Antibody mutations against a Lachnospiraceae HPr domain

The target is an HPr domain-containing protein from Lachnospiraceae, possibly one domain of a longer chain. Every structure and outcome here is computed, and none comes from a binding experiment.

Target sequence: METVKISIPDSEAVNDFVNKTSSFSFDLNLGRGSRIVDAKSFLGVLFLGIGNVCDLSAPKEYMHLVEEKLGEYVVKSASKAS

Starting antibody Fv: VH: QVQLVQSGAEVKKPGSSVKVSCKASGGSSRYSQISWVRQAPGQGLEWMGWIFPFVSLPNYAQKFQGRVIITADESSNTAYMELNSLKSEDTAVYYCAKTEFSEEDVYGRHFPYTFSIWGQGTMVTVSS VL: DIVLTQTPLSLPVSLGDQASISCRSSQSLLDSDGDNGLHWYLQKPGQSPKLLIYKASNRASGVPDRFSGSGSGTDFTLKISRVEAEDLGVYFCSQTLQRGGTTFGAGTKLELK

Here is the predicted structure of the unmutated complex.
């Protein structure tokens, strides 16, 4: 399992995110702190994933598909501003 | 006990808009969902949409997409349904209904929900 | 969208009769957790609907045990073992399979002969 940092900016993005994760044949997990939910779970993503940086985990062999399809949600670490 | 109290009956002309309120008694839960369901006289129940108030996330039935706006005000525990471009066939009783999801529901890939708490209904009459 | 077909649309009964109401779904309501997203409501005259049965077979709080629900997938049944006057009204089935919303059956009116 490999992990990428993602951010889901608002509630409207949750539908798009879950539609995309649900299209994969492999399992994905969304983590925030000690909590982990299924990234294909609409309620899980809605209640855990909005407004903070989360860890999206997927099998190493499929991570390139995750980054391609969910690229708009992948956090680029150098661009933060205060 | 949790109750949903809706605004009073309205008489509207075709082409106008109506906004119905639904106030929840008691505290709000981040796991709460409010739905709007209408019933024309002598007819069945028709779901219009839902909202998750804590993130202001609505979802609309395709039939009402573009005409209905569902909103919520967390500070007053009130949800609203606004229906635009009213026609005579929009004459109905409009209900709000509440769903409480459990922590267990957060870990599932489905979200079957039920309407365990209903408002008293608001009659909206559209006539010229 | 999922279509729910209720039969019969009108069910005349005498008090004390057994009543049976059918709800058929255009597609399976069985989810990946093994639950059926099919629910039953009663609307008495002049009142809001009230939840009776959730997930096909579970009675909501305060619902008498003369109400039972059964079925899975596409075919569901609500039974009332002995009809009482307070049971008269319109019964609706509904489905909530996913975040795509809810649909209702057309209703079955339980009324005295």
């Amino acid at each position: 399992m490999e992990t990428v940092k993602i951010s889901i900016p608002d509630s409207e993005a949750v539908n798009d995110f879950v539609n995309k994760t649900s299209s994969f044949s492999f399992d994905l997990n969304l983590g925030r702190g000690s909590r982990i939910v299924d990234a294909k779970s609409f309620l899980g993503v809605l209640f855990l994933g909005i407004g903070n940086v989360c860890d999206l985990s997927a099998p190493k062999e499929y991570m390139h598909l995750v980054e391609e399809k969910l690229g708009e949600y992948v956090v680029k670490s150098a661009s933060k501003a205060s | 006990q949790v109750q949903l109290v809706q605004s009073g009956a309205e008489v509207k002309k075709p082409g106008s808009s109506v906004k119905v309120s639904c106030k929840a008694s008691g505290g709000s839960s981040r796991y709460s969902q409010i739905s709007w369901v209408r019933q024309a006289p002598g007819q069945g129940l028709e779901w219009m949409g839902w909202i998750f108030p804590f993130v202001s996330l609505p979802n609309y039935a395709q039939k009402f997409q573009g005409r209905v706006i569902i909103t919520a005000d967390e500070s007053s525990n009130t949800a609203y349904m606004e229906l635009n471009s009213l026609k005579s066939e929009d004459t109905a009783v409009y209900y709000c209904a509440k769903t409480e999801f459990s922590e267990e529901d957060v870990y599932g890939r489905h979200f079957p929900y039920t309407f365990s708490i209903w408002g008293q209904g608001t009659m909206v009459t559209v006539s010229s | 969208d999922i279509v729910l077909t209720q039969t019969p649309l009108s069910l005349p009964v005498s008090l004390g009769d057994q009543a049976s109401i059918s709800c058929r779904s255009s597609q399976s309501l069985l989810d990946s957790d093994g639950d059926n997203g099919l629910h039953w409501y009663l609307q008495k005259p002049g009142q809001s609907p009230k939840l009776l049965i959730y997930k096909a077979s579970n009675r909501a709080s305060g619902v008498p045990d003369r109400f039972s629900g059964s079925g899975s997938g596409t075919d569901f049944t609500l039974k009332i073992s002995r009809v009482e006057a307070e049971d008269l009204g319109v019964y609706f089935c509904s489905q909530t399979l996913q975040r795509g919303g809810t649909t209702f059956g057309a209703g079955t009116k339980l009324e005295l002969k």

The site combines helical residues, including S11, N15, N19, F42, L43, G44, L46 and F47, with a strand running from R35 to D38 and loop residues such as D27, K40 and S41. Antibody residues are marked HC (heavy chain) or LC (light chain) and numbered sequentially along each chain; unmarked residues are the target's. Each variant is built on and compared with the incumbent, the best design so far.

What happens with HC F52G, HC L57Q and HC F111W?

Prediction: The variant is strongly damaging and cannot be placed reliably on the target. In the incumbent, HC F52 in CDR-H2 covers L43, L46 and F47, HC L57 meets S11 and L46, and HC F111 in CDR-H3 touches L43. Removing a ring, adding polarity and enlarging another ring could each disturb this hydrophobic fit.

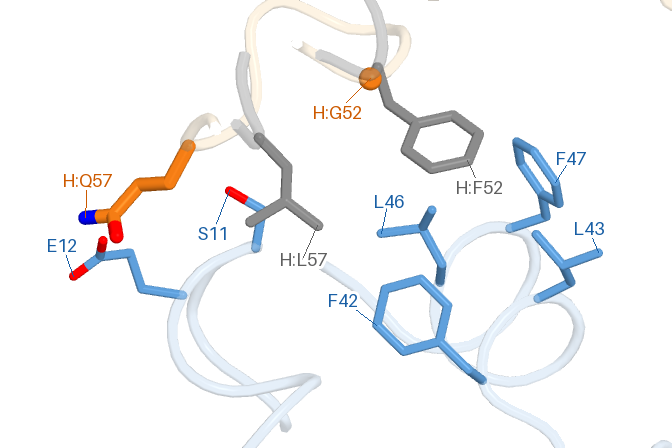
HC L57Q and HC F52G are overlaid on the earlier pose near S11, L43, L46 and F47, with old side chains gray, new ones orange and target residues blue. Dashes in these pictures mark polar contacts in a single prediction; only those that persist from model to model count as bonds in the text.

How do HC R30M, HC H110M and LC R99Q fare?

Prediction: They are very damaging, leaving the binding mode uncertain. HC R30 and HC H110 only graze F47 and L43, respectively, whereas LC R99 in CDR-L3 hydrogen bonds to N15 and N19 and rests against V18 and F42. The shorter glutamine may not span those partners.

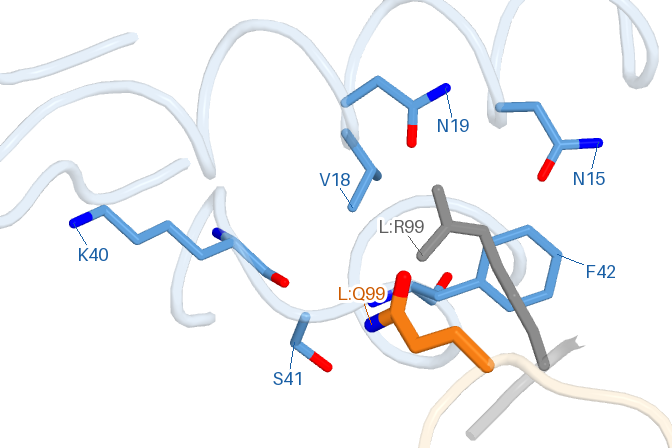
LC R99Q is superimposed on the earlier pose beside N15, V18, N19 and F42.

What follows from HC R30T with HC F101T?

Prediction: The pair is damaging, and no dependable pose emerges. HC R30 is peripheral, but HC F101 in CDR-H3 lies against L43, which a small, polar threonine would probably cover poorly.

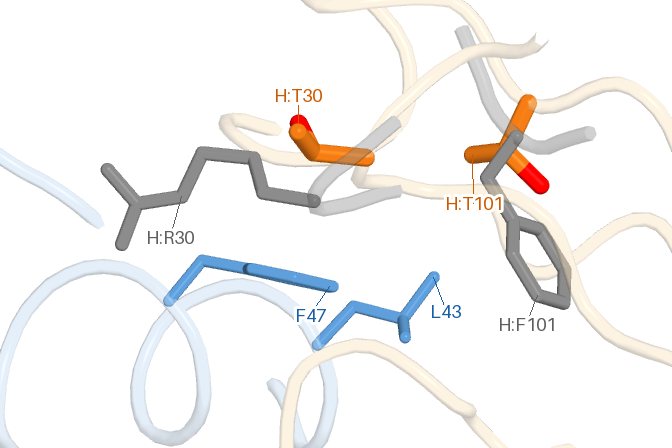
HC F101T and HC R30T appear with L43 and F47.

What about HC R30L, HC F101G and HC D105Y?

Prediction: The combination is severely damaging, with no trustworthy placement. Glycine removes the ring that meets L43, while tyrosine adds bulk where HC D105 just brushes that residue. Either could contribute.

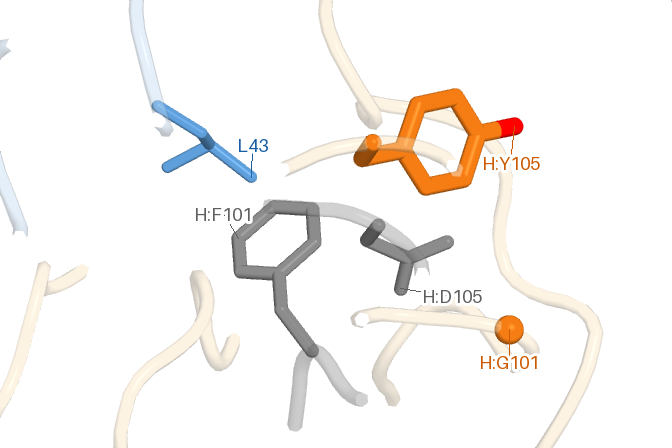
HC D105Y and HC F101G are shown near L43.

What is the effect of HC R30F, HC F52H and LC R99H?

Prediction: It is strongly damaging, and the pose is unresolved. Histidine is more polar than the phenylalanine facing L43, L46 and F47, and shorter than the arginine reaching N15 and N19, so both contact groups may suffer.

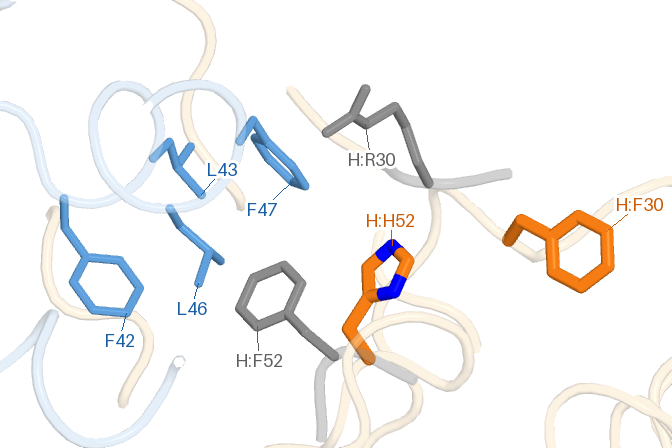
HC F52H and HC R30F are overlaid on the earlier pose by L43, L46 and F47.

How does the design respond to HC F52Y, HC L57Y and HC D105G?

Prediction: These mutations are highly damaging and yield no reliable complex. Both original CDR-H2 side chains touch L46, where two tyrosines may be too bulky or polar. Glycine could also loosen CDR-H3.

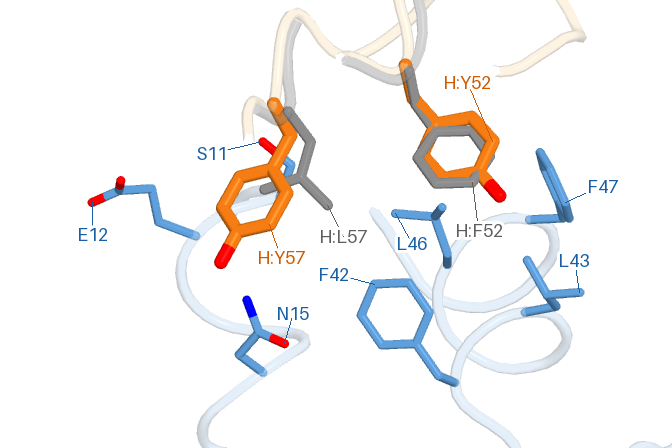
HC F52Y and HC L57Y are superimposed on the earlier pose near S11, L43, L46 and F47.

What do HC F54M and HC V106L do?

Prediction: Together they are advantageous, and the variant becomes the incumbent. HC M54 in CDR-H2 reaches F47, where the phenylalanine had no consistent contact. HC L106 in CDR-H3 keeps valine's backbone hydrogen bonds to S41 and G44 and its contact with F47, and adds packing against G44 and L48. Fuller coverage of this nonpolar surface plausibly explains the gain.

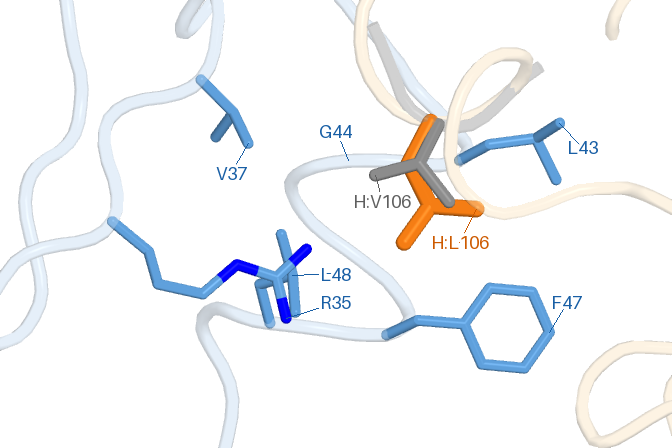
HC V106L is shown with G44, F47 and L48.

What results from HC M54T, HC Y107E, HC R109L and LC R99Y?

Prediction: The set is damaging. HC T54 scarcely reaches F47. In CDR-H3, HC E107 loses tyrosine's hydrogen bond to R35 and contact with V37, and HC L109 gives up salt bridges to D27 and D38. LC Y99 bonds to S22 instead of N15 and N19. These losses seem to outweigh a new contact between HC L106 and L43, and the removal of a positive charge beside K40.

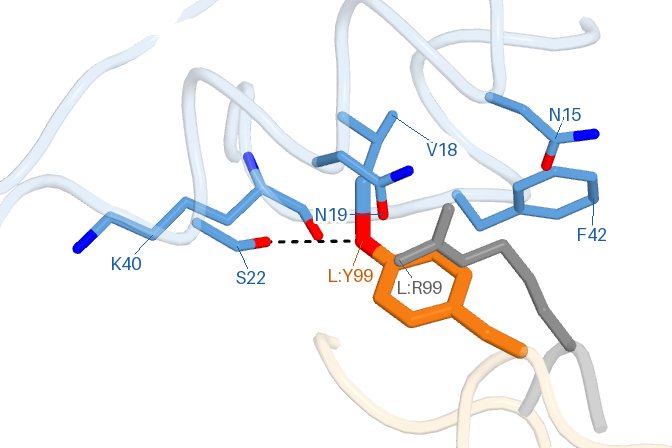
LC R99Y appears with N15, V18, N19, S22 and F42.

How do HC L106Y and LC R99I compare with the incumbent?

Prediction: They are very damaging, and no pose is credible. Tyrosine may be too large for leucine's place against G44, F47 and L48, while isoleucine's side chain cannot hydrogen bond to N15 or N19.

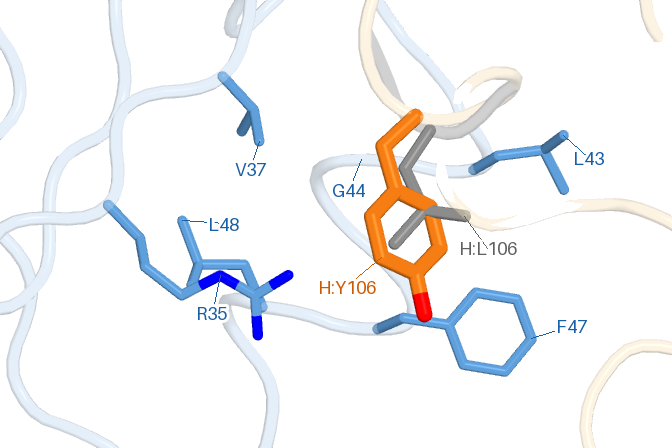
HC L106Y is drawn beside G44, F47 and L48.

What comes of HC V55S, HC P58A and HC Y107Q?

Prediction: This advantageous variant takes over as incumbent. HC Q107 stays against V37 and trades the hydrogen bond to R35 for one to the backbone of I36; an amide suits an exposed strand edge. HC Y31 now bonds to R35 and HC F101 reaches F47, though LC R99 leaves V18. In CDR-H2, HC S55 keeps its backbone bond to S11 but sheds packing on S11 and L46, and position HC 58 has no lasting contact before or after. No single mutation can be credited.

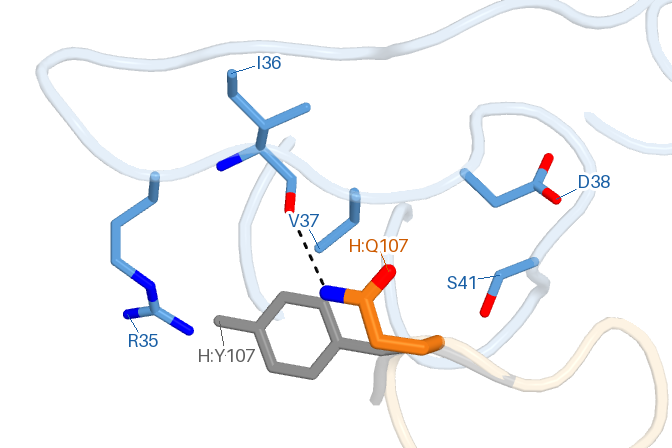
HC Y107Q is shown along R35, I36, V37 and D38.

What happens with HC L57I and LC R99F?

Prediction: The outcome is strongly damaging. HC I57 retains S11 and F42 but loses L46, perhaps because it branches closer to the backbone than leucine. LC F99 still meets F42 but forfeits the hydrogen bonds to N15 and N19.

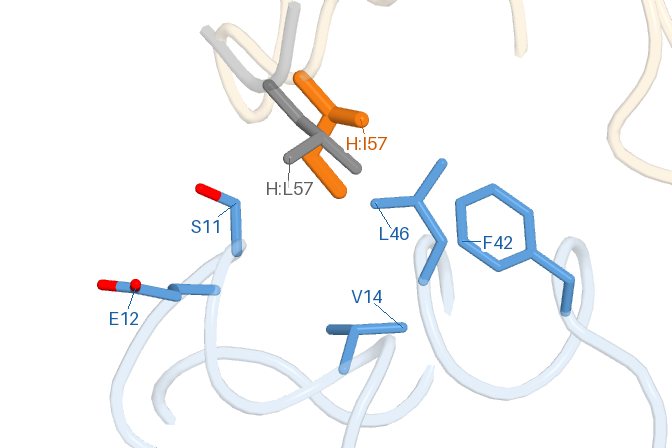
HC L57I appears with S11, F42 and L46.

And with HC F52M and LC R99F?

Prediction: This pairing is damaging. HC M52 holds L46 and F47 but loses F42 and L43, suggesting that a flexible chain covers less than the ring. LC F99 again lacks both asparagine bonds.

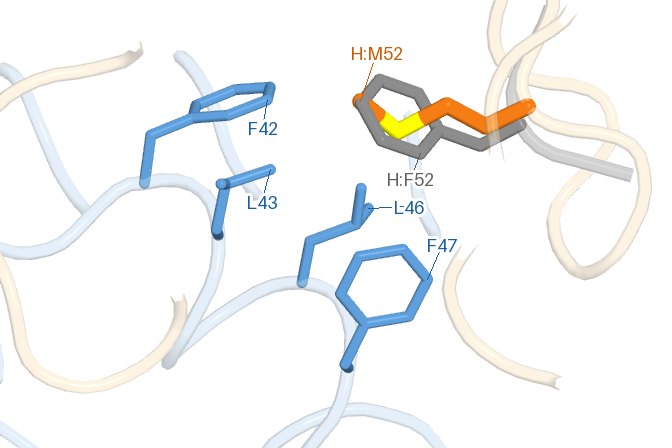
HC F52M is shown among F42, L43, L46 and F47.

What do HC Y31E, HC M54F, HC G108S and HC P112I bring?

Prediction: They are advantageous, and all four carry forward in a new incumbent. HC E31 in CDR-H1 turns a hydrogen bond with R35 into a salt bridge while still touching F47. The restored HC F54 now contacts both L46 and F47, so its fit apparently depends on its surroundings. HC S108 preserves the backbone bond to S41, HC I112 has no stable contact, like the proline before it, and HC S55 loses its bond to S11. Charge pairing and broader packing are the likeliest benefits.

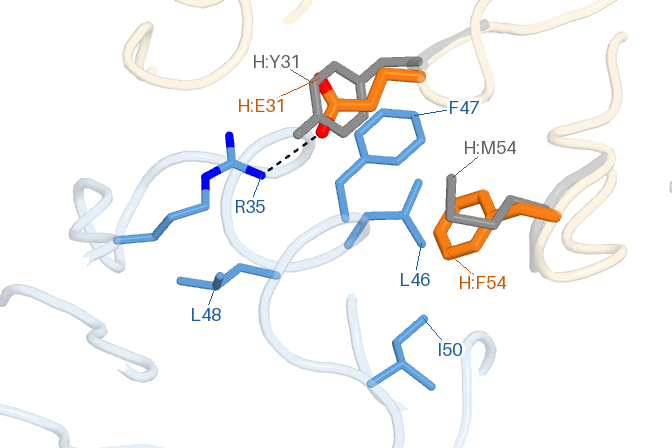
HC Y31E and HC M54F are drawn with R35, L46 and F47.

How do HC F101R, HC R109S and LC R99F fare?

Prediction: They are severely damaging, with the pose left in doubt. The mutations put a charge where a ring meets L43 and F47, and remove the arginines that pair with D27 and D38 and bond to N19. Any of these could be costly.

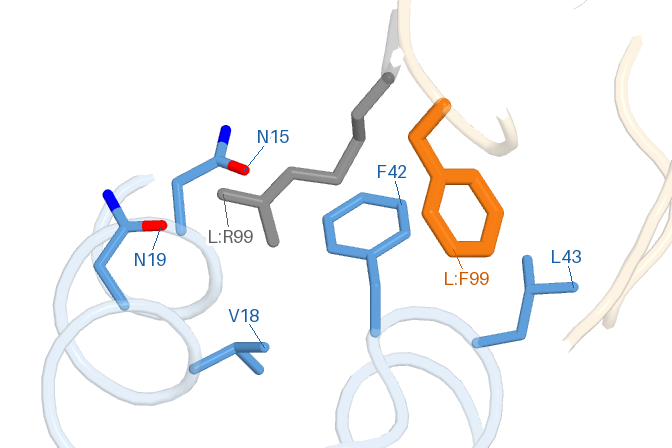
LC R99F is overlaid on the earlier pose near N15, N19 and F42.

What follows from HC E31Y and HC L106A?

Prediction: The two are highly damaging. HC Y31 keeps F47 but loses the R35 salt bridge. HC A106 retains its backbone bonds and F47 but no longer packs against G44, suggesting that side-chain size matters too. HC F52 also loses F42 and HC Q107 a bond to the D38 backbone, although HC S55 regains its S11 bond.

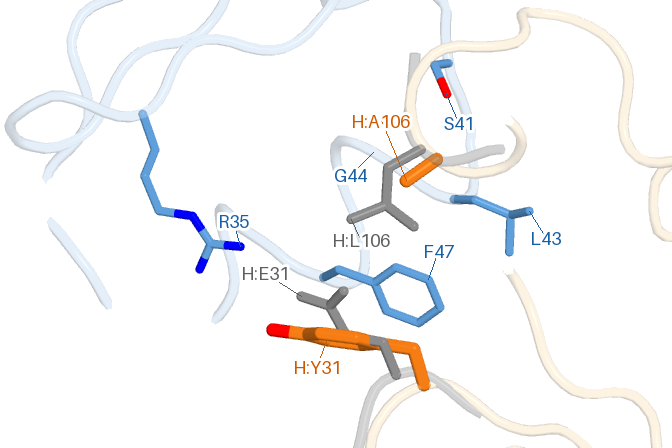
HC L106A and HC E31Y appear with R35, S41, G44 and F47.

What about HC E31Y, HC E103L and HC F111I?

Prediction: The variant is damaging. Both glutamates' salt bridges to R35 disappear, the most plausible cause. HC I111 still touches F42 and L43, while HC F101 loses F47.

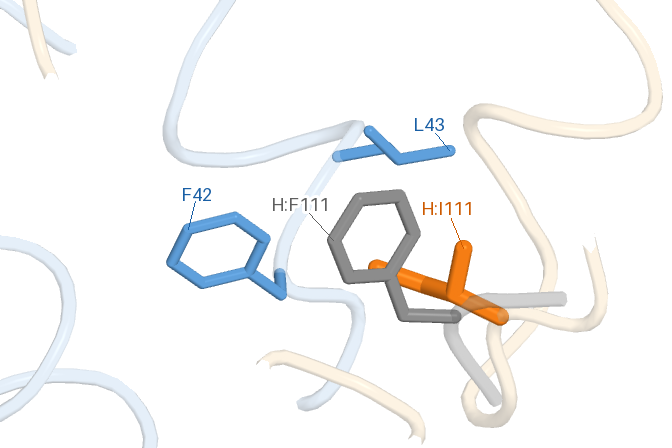
HC F111I is shown against F42 and L43.

What is the effect of HC S55A, HC F101Y, HC L106R and HC S108G?

Prediction: It is strongly damaging, and the antibody cannot be positioned with confidence. Arginine brings a long, charged chain to leucine's site against G44 and F47, and tyrosine adds a hydroxyl near L43 and F47. The other two changes look milder, but their effects cannot be separated.

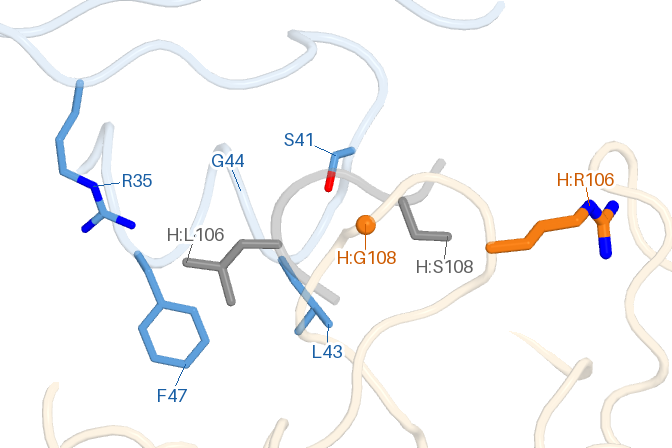
HC L106R and HC S108G are superimposed on the earlier pose near S41, G44 and F47.

The best design overall differs from the start by HC Y31E, HC V55S, HC P58A, HC V106L, HC Y107Q, HC G108S and HC P112I. It is predicted to be far better than the start, with moderate confidence in its interface.

Final sequence: VH: QVQLVQSGAEVKKPGSSVKVSCKASGGSSRESQISWVRQAPGQGLEWMGWIFPFSSLANYAQKFQGRVIITADESSNTAYMELNSLKSEDTAVYYCAKTEFSEEDLQSRHFIYTFSIWGQGTMVTVSS VL: DIVLTQTPLSLPVSLGDQASISCRSSQSLLDSDGDNGLHWYLQKPGQSPKLLIYKASNRASGVPDRFSGSGSGTDFTLKISRVEAEDLGVYFCSQTLQRGGTTFGAGTKLELK

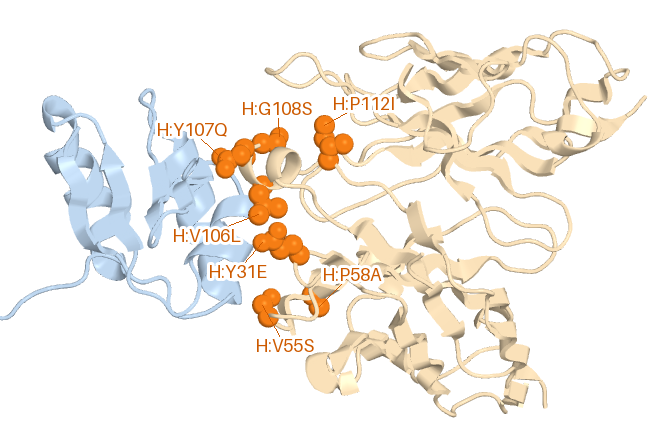
The whole final complex shows the target in pale blue, the binder in pale orange and side chains differing from the start as orange spheres.

The predictions favor hydrophobic coverage of F42, L43, L46 and F47, supplied by phenylalanines at HC 52, HC 54, HC 101 and HC 111 and leucine at HC 57. Leucine at HC 106 fits against G44 and F47, while the backbone at HC 106 and HC 108 bonds to S41. Around this core, they favor glutamates at HC 31 and HC 103 for R35, glutamine at HC 107 for the strand backbone, arginine at HC 109 for D27 and D38, and arginine at LC 99 for N19.

They disfavor shrinking the core side chains or making them polar, placing alanine, tyrosine or arginine at HC 106, and removing the salt bridges. Every variant replacing HC F52, HC F101 or LC R99 is predicted to be damaging, but because mutations always come in groups, each position's individual importance remains an inference.